# Fitting a nanobody to a surface of methionines and positive charges

How does a binder grip a surface that is both oily and charged? This site, on an SRPBCC family protein from Bacteroidota, mixes flexible, nonpolar methionines with arginines and lysines, whose long hydrocarbon stems end in a positive charge. Every structure and binding outcome here is a prediction drawn from modelled complexes, not a measurement.

Target sequence: MSVLQARNEAIVNAPISTVWAIITDINLLHKINPGVIKATGRMDKQGEIRTCEMDNRGRKGTMTEKLIELVPEKKTVWAIENDTMGMSKMLKDPRFCFYLEKLGDNKTKIINESYYQPASLMVKIMNALMMKKKMRHIQEKILSNIKSLSEK

Starting nanobody: QVQLQESGGGLVQAGGSLRLSCAASGRTFSIFDMGWYRQAPGKERELVATIFVTGTTNYADSVRGRFTIARDNAKNTVYLQMNSLNPEDTAVYYCNAQPGFSYLEDEDDYWGQGTQVTVSS

The two are predicted to dock like this:
């Protein structure tokens, strides 16, 4: 069973439909997710695959994810299918989730949660020392990007 | 902070082999993605090989099958085994450490001072 490792949230001054359109548009993913330089696939139908070209300051990789749960204007859950950076070897059942709550006609709460279990004692130590904090920082950037895109 | 020191460079005949080492000191070595870059005269620095915190490796096409990167977390050392060397492999080779799981521009990379590899015909 996956374990909640990082949770962050933001208030977006935009309609829930606008925020939903932003987080389900594959053409915007490179503007939302740090390190993604190109993305292909679909983000708007359950069971669809997205493939992201990643660039971590010159170290390139690819990550393929499946949208395993989608509830319109409420929830998305992504699972890693494959990656070239070894992430799936270190993490058991990694899941990355968005939740939306309508707060008003032009006000939406968005929550970003990351679930995984460390696959070894070594990874458990790394998770405590660095990975949880990095995940929260990445979530802050993702939510900031979504907010900026939604509020324009 | 992390200090990196390369060793094992030198002059070698074409077809020969060399093993580069990069000793790391400072922060915990096991949390870094490690890599080797090289820079030939008049060319831009290029990535040669990466070994992620996960142990997964990746190579530039020009060296795939000839070079092997490996890490020893107990000794805080990363290695580059270079086989079937040719004159085009002549360059200064740099060790690089990049914090693992980082996609944020505000985190620093760490670089060694470089070690010269010269492959003669």

Numbering is sequential along each chain and follows no antibody scheme. Each step makes replacements in the binder and compares the result with the parent sequence, the best design so far.

## 1. F52Y

In the binder's CDR2 loop, F52 rests against target M85. What does adding a hydroxyl with F52Y do?

The variant outperforms the starting design in silico and becomes the parent sequence. Y52 keeps the M85 contact and shows no new hydrogen bond, so the contacts leave the gain unexplained.

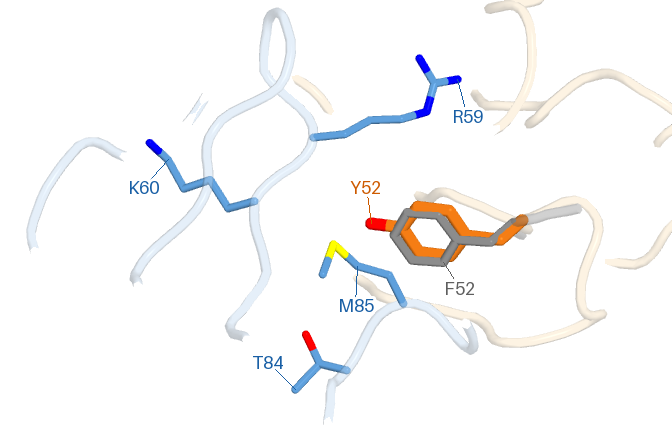
F52Y beside target R59, K60, T84 and M85, with the old side chain in gray, the new one in orange and target residues in blue. The close-ups each come from a single predicted structure, whose polar contacts are dashed; the text counts only contacts that most of the models share.

## 2. P99A

P99, in CDR3, only grazes target M130 and K134. How does P99A fare?

It scores far below the parent sequence and is dropped. No reliable pose emerges. Proline restricts the backbone, so it may help shape this version of the loop despite touching so little.

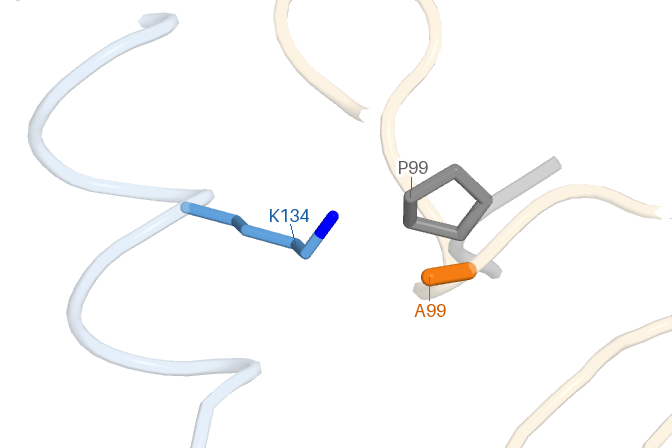
P99A near target K134.

## 3. F101L

F101 in CDR3 sits among target M87, M90, M126 and M131. Can leucine serve here, as F101L?

The modelled interaction gets weaker, so phenylalanine stays. L101 reaches the same methionines, but binder T54 loses its hydrogen bond to the target's M85 backbone. In this pose, a broad ring probably fills the space better.

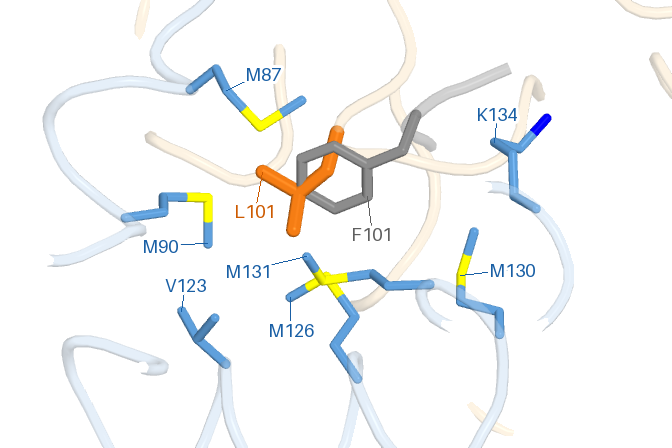
F101L among target M87, M90, M126 and M131.

## 4. F101L/E105D

Binder E105 brushes target R57, while F101 occupies the methionine cluster. What happens when the leucine comes with a shorter acid, in F101L/E105D?

The pair underperforms in silico and is set aside. D105 forms a salt bridge with target K141, but L101 misses target M126 and binder Y52 leaves M85. The new charge pair apparently cannot offset the lost packing.

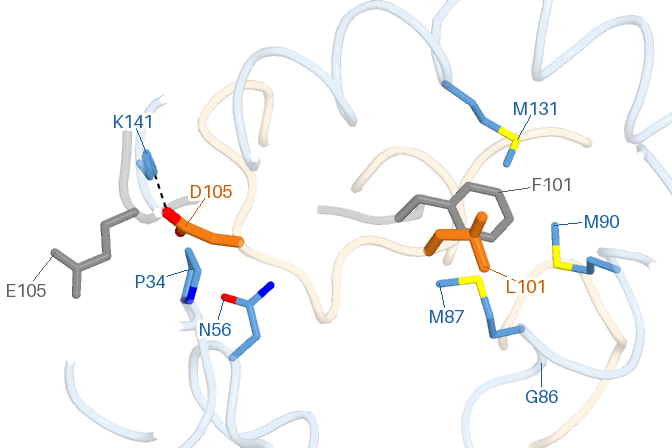
F101L/E105D with target M87, M90, M131 and K141.

## 5. T54E/P99L

T54 in CDR2 hydrogen-bonds to the target's M85 backbone and touches G86 and M90; binder P99 skims target M130 and K134. What follows from T54E/P99L?

This variant is predicted to bind far more weakly, has no trustworthy pose, and is discarded. Losing the proline could suffice, as step 2 suggests, so the glutamate cannot be judged separately.

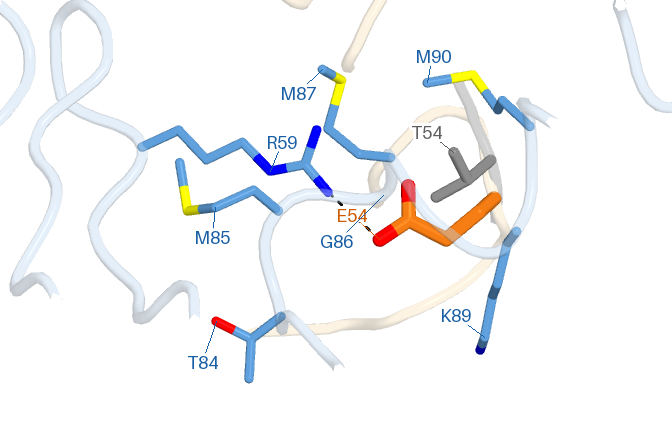
T54E near target M85, G86, K89 and M90.

## 6. T50A/T56S

In CDR2, T50 lies against target R59 and T56 against target M85. How does the binder respond to trimming both with T50A/T56S?

It scores below the parent sequence, which stands. The pose is too uncertain to interpret. Smaller side chains may give up useful packing, but either replacement could be responsible.

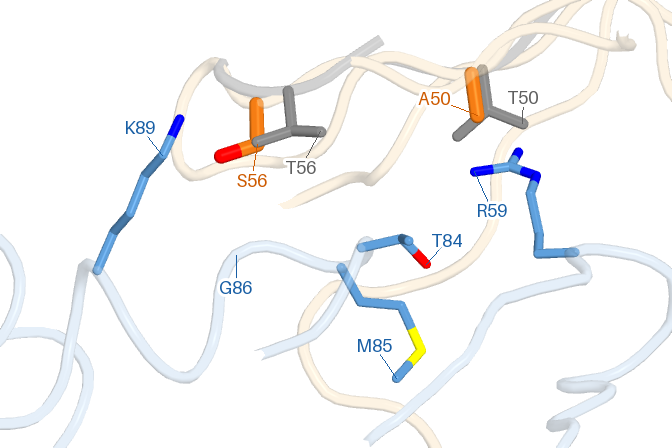
T50A/T56S near target R59, M85 and K89.

## 7. I31F/G100P

I31 in CDR1 contacts target M126 and M130, and G100 in CDR3 hardly reaches target M130 and K134. What does introducing two rings with I31F/G100P do?

The modelled interaction gets much stronger, and this becomes the parent sequence. F31 spreads across target M122, I125, M126 and M130, while P100 meets M126. Binder T54 and T56 now engage target K89 instead of M85. Wider nonpolar coverage and a stiffer CDR3 are both plausible causes, and their shares cannot be separated.

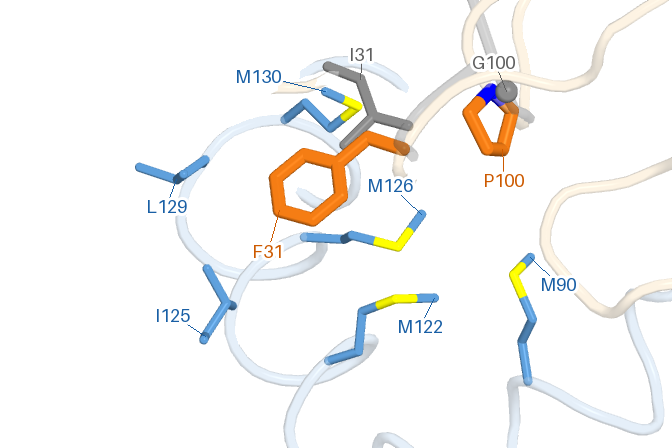
I31F/G100P against target M122, I125, M126 and M130.

## 8. G35S/Y52F

Binder G35 lies at the fringe of target R59, and Y52 leans on target M85. Where does G35S/Y52F, which moves a hydroxyl from one position to the other, leave the design?

It underperforms in silico and is not kept. Both positions retain their contacts, but binder T50 and N96 lose hydrogen bonds to target R59 as Q98 gains one. The result agrees with step 1's preference for tyrosine, although serine may also disturb this network.

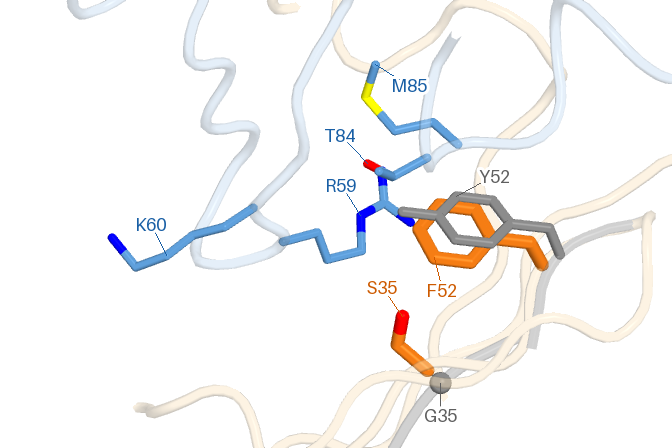
G35S/Y52F near target R59, K60, T84 and M85.

## 9. F101R

Binder F101 now nestles against target M87, L91, M131, K134 and M135. How does the long, charged side chain of F101R fare there?

Predicted binding is far weaker, with no dependable pose, and F101 remains. Burying a positive charge in a nonpolar pocket beside a lysine is probably costly.

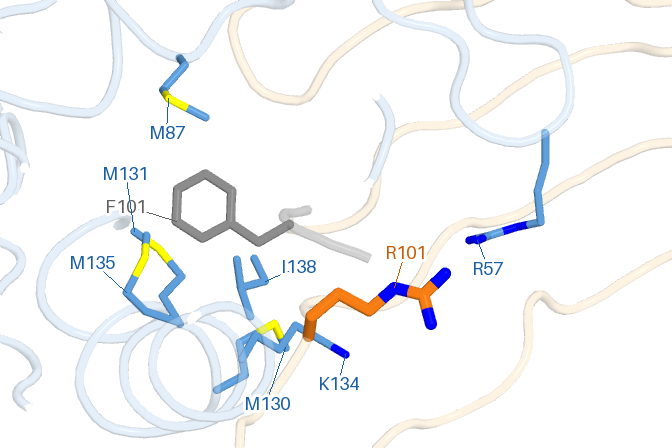
F101R, laid onto the parent's pose, among target M87, M131, K134 and M135.

## 10. F31Y/Y52A

Binder F31 covers target M122, I125, M126 and M130, and Y52 covers M85. What comes of adding a hydroxyl to one ring and removing the other ring, in F31Y/Y52A?

The variant scores below the parent sequence and is dropped. Y31 shifts toward target M90 and V123, leaving I125 and M130, while A52 only grazes target T84. Binder Y37, L47 and T50 lose contacts with target R57 and R59. The whole binder seems to have shifted, and either change could be the cause.

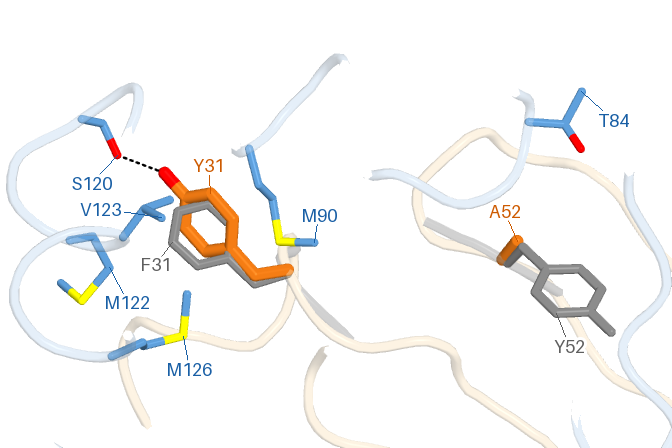
F31Y/Y52A, with the old binder laid onto the new pose, near target T84, M90, M122, V123 and M126.

## 11. E107L/D109S

In CDR3, E107 forms a salt bridge with target K134, and D109 forms one with target R57. What does neutralizing both with E107L/D109S do?

The modelled interaction weakens, so both acids stay. L107 finds no lasting partner, while S109 still hydrogen-bonds to R57. Lost charge pairing on this positive surface is a likely explanation.

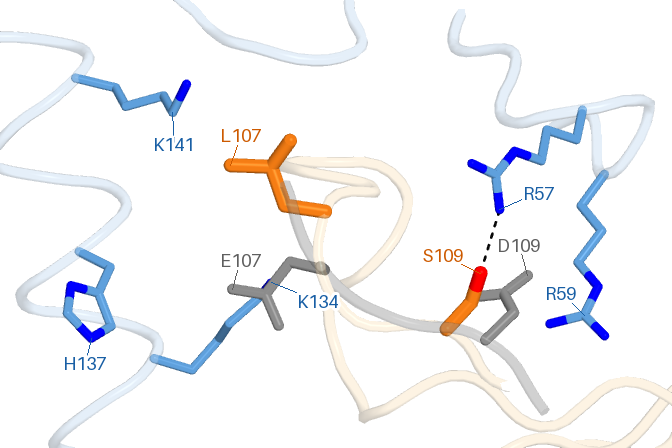
E107L/D109S near target R57 and K134.

## 12. D109L

With binder E107 in place, what happens if D109L alone removes the acid paired with target R57?

The variant scores about level with the parent sequence, which is retained. L109 lies against R57, so packing may substitute for the salt bridge. This points toward E107 as the costlier loss in step 11, though serine at 109 is never tested alone.

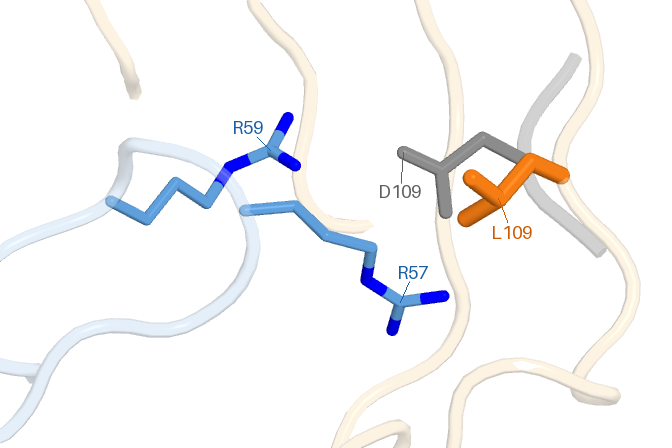
D109L beside target R57 and R59.

## 13. T56I/Q98L

Binder T56 hydrogen-bonds to target K89. Q98, in CDR3, hydrogen-bonds to target N56 and touches R59. How does making both nonpolar with T56I/Q98L turn out?

The design is predicted to bind more tightly and becomes the parent sequence. I56 rests on K89, L98 contacts target R57 and R59, and the backbone of binder E107 gains a hydrogen bond to R57. The nonpolar stems of lysine and arginine may suit these side chains, but neither replacement can take the credit alone.

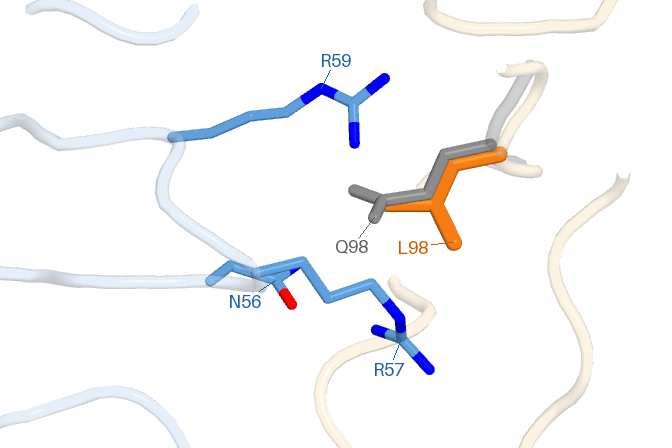
Q98L beside target N56, R57 and R59.

## 14. L104V

L104 in CDR3 touches target P34, H137 and K141, and its backbone hydrogen-bonds to R57. Does shortening it with L104V matter?

The modelled interaction is essentially unchanged, and leucine stays. V104 keeps H137 and picks up target I138, suggesting that this spot accepts more than one aliphatic shape.

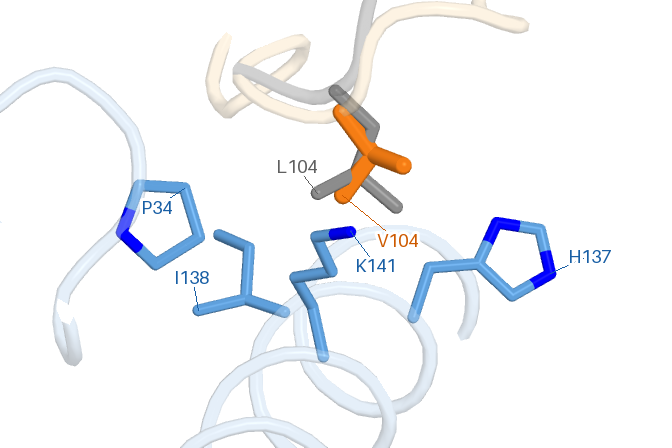
L104V near target P34, H137, I138 and K141.

## 15. D33L/P99D

D33 in CDR1 makes only glancing contact with target R59, while binder P99 now rests on target K134. What does relocating the acid with D33L/P99D do?

The variant falls far below the parent sequence in silico and is discarded. With no credible pose, the cause is uncertain. Aspartate may fit the CDR3 turn poorly, or leucine may upset the surroundings of R59.

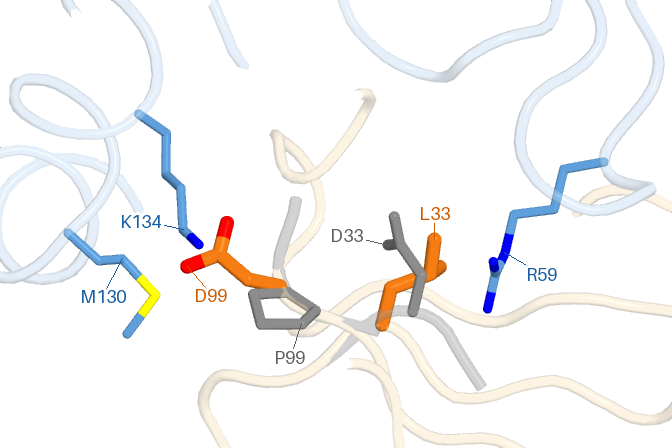
D33L/P99D near target R59, M130 and K134.

## 16. T54A

Binder T54 contacts target G86, K89 and M90. What is the effect of paring it down with T54A?

Predicted binding stays about the same, and the parent sequence stands. A54 touches only K89, but neighboring binder V53 takes up contact with M90, which may compensate.

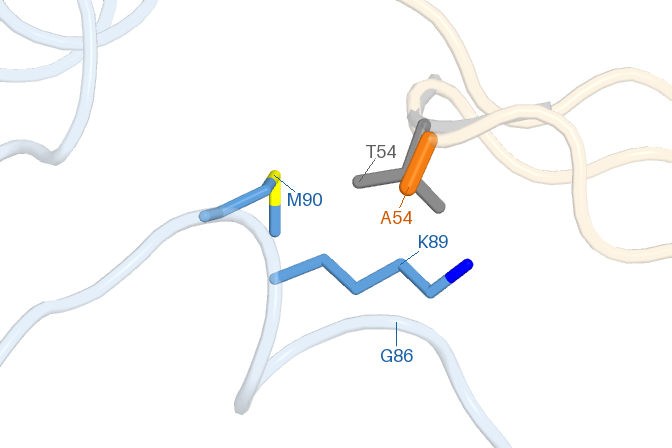
T54A beside target G86, K89 and M90.

## 17. L98W

Binder L98 lies against target R57 and R59. Aromatic rings can stack on arginine, so how does L98W fare?

It underperforms by a wide margin in silico, and leucine stays. W98 touches R59 but not R57, and binder Y37 and T50 lose their hydrogen bonds to R59. The bulky ring probably crowds the arginine away from its partners.

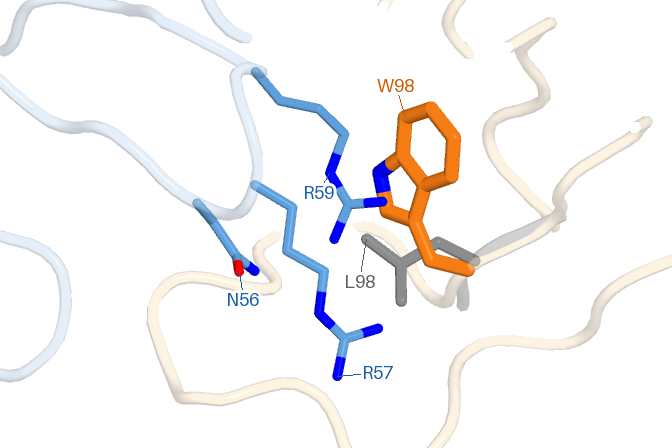
L98W beside target N56, R57 and R59.

## 18. P99A/F101L

Binder P99 rests on target K134, and F101 sits among target M87, L91, M131, K134 and M135. What does P99A/F101L do in the present background?

It performs on a par with the parent sequence, which is kept. A99 retains K134, and L101 trades L91 for target I138, although binder E107 loses its salt bridge. Each replacement was unfavorable alone in steps 2 and 3. Perhaps P100 now steadies the loop and F31 supplies enough packing to make both tolerable.

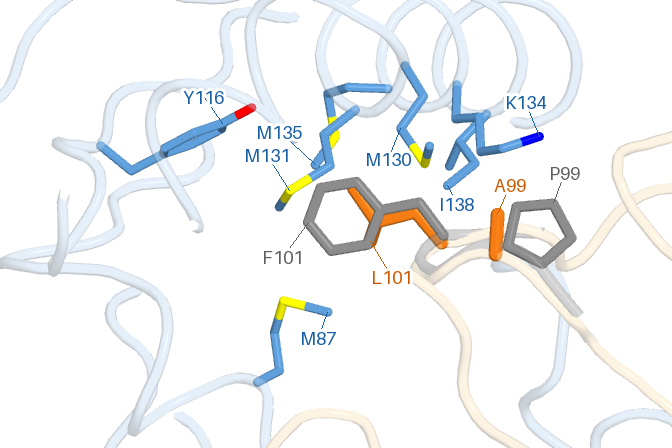
P99A/F101L among target M87, M131, K134, M135 and I138.

## What this target favors

The best design comes from step 13 and carries I31F/F52Y/T56I/Q98L/G100P. It scores far above the starting nanobody, with a confidently modelled interface.

Final sequence: QVQLQESGGGLVQAGGSLRLSCAASGRTFSFFDMGWYRQAPGKERELVATIYVTGITNYADSVRGRFTIARDNAKNTVYLQMNSLNPEDTAVYYCNALPPFSYLEDEDDYWGQGTQVTVSS

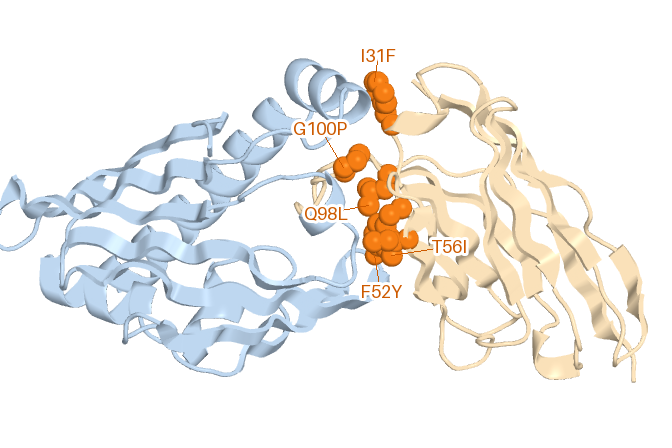
The final complex, with the target in pale blue, the binder in pale orange and side chains that differ from the start as orange spheres.

The predictions favor nonpolar coverage of the methionines. Binder F31 spans the target helix from M122 to M130, Y52 rests on M85, and F101 fills the pocket around M87, M131 and M135. Leucine can serve at 101 in some backgrounds. The favored CDR3 has prolines at 99 and 100, though alanine at 99 is tolerated in one variant that keeps P100.

Against the target's positive residues, the models favor a mixture. Binder I56 and L98, introduced together, pack against target K89 and the R57/R59 pair. Binder Y37, T50 and N96 hydrogen-bond to R59, and E107 pairs with K134. Binder positions 54, 104 and 109 are more forgiving, accepting alanine, valine and leucine respectively.

The predictions argue against a positive charge at binder position 101, tryptophan at 98, removing both acids at 107 and 109, and replacing P99 while position 100 is still glycine.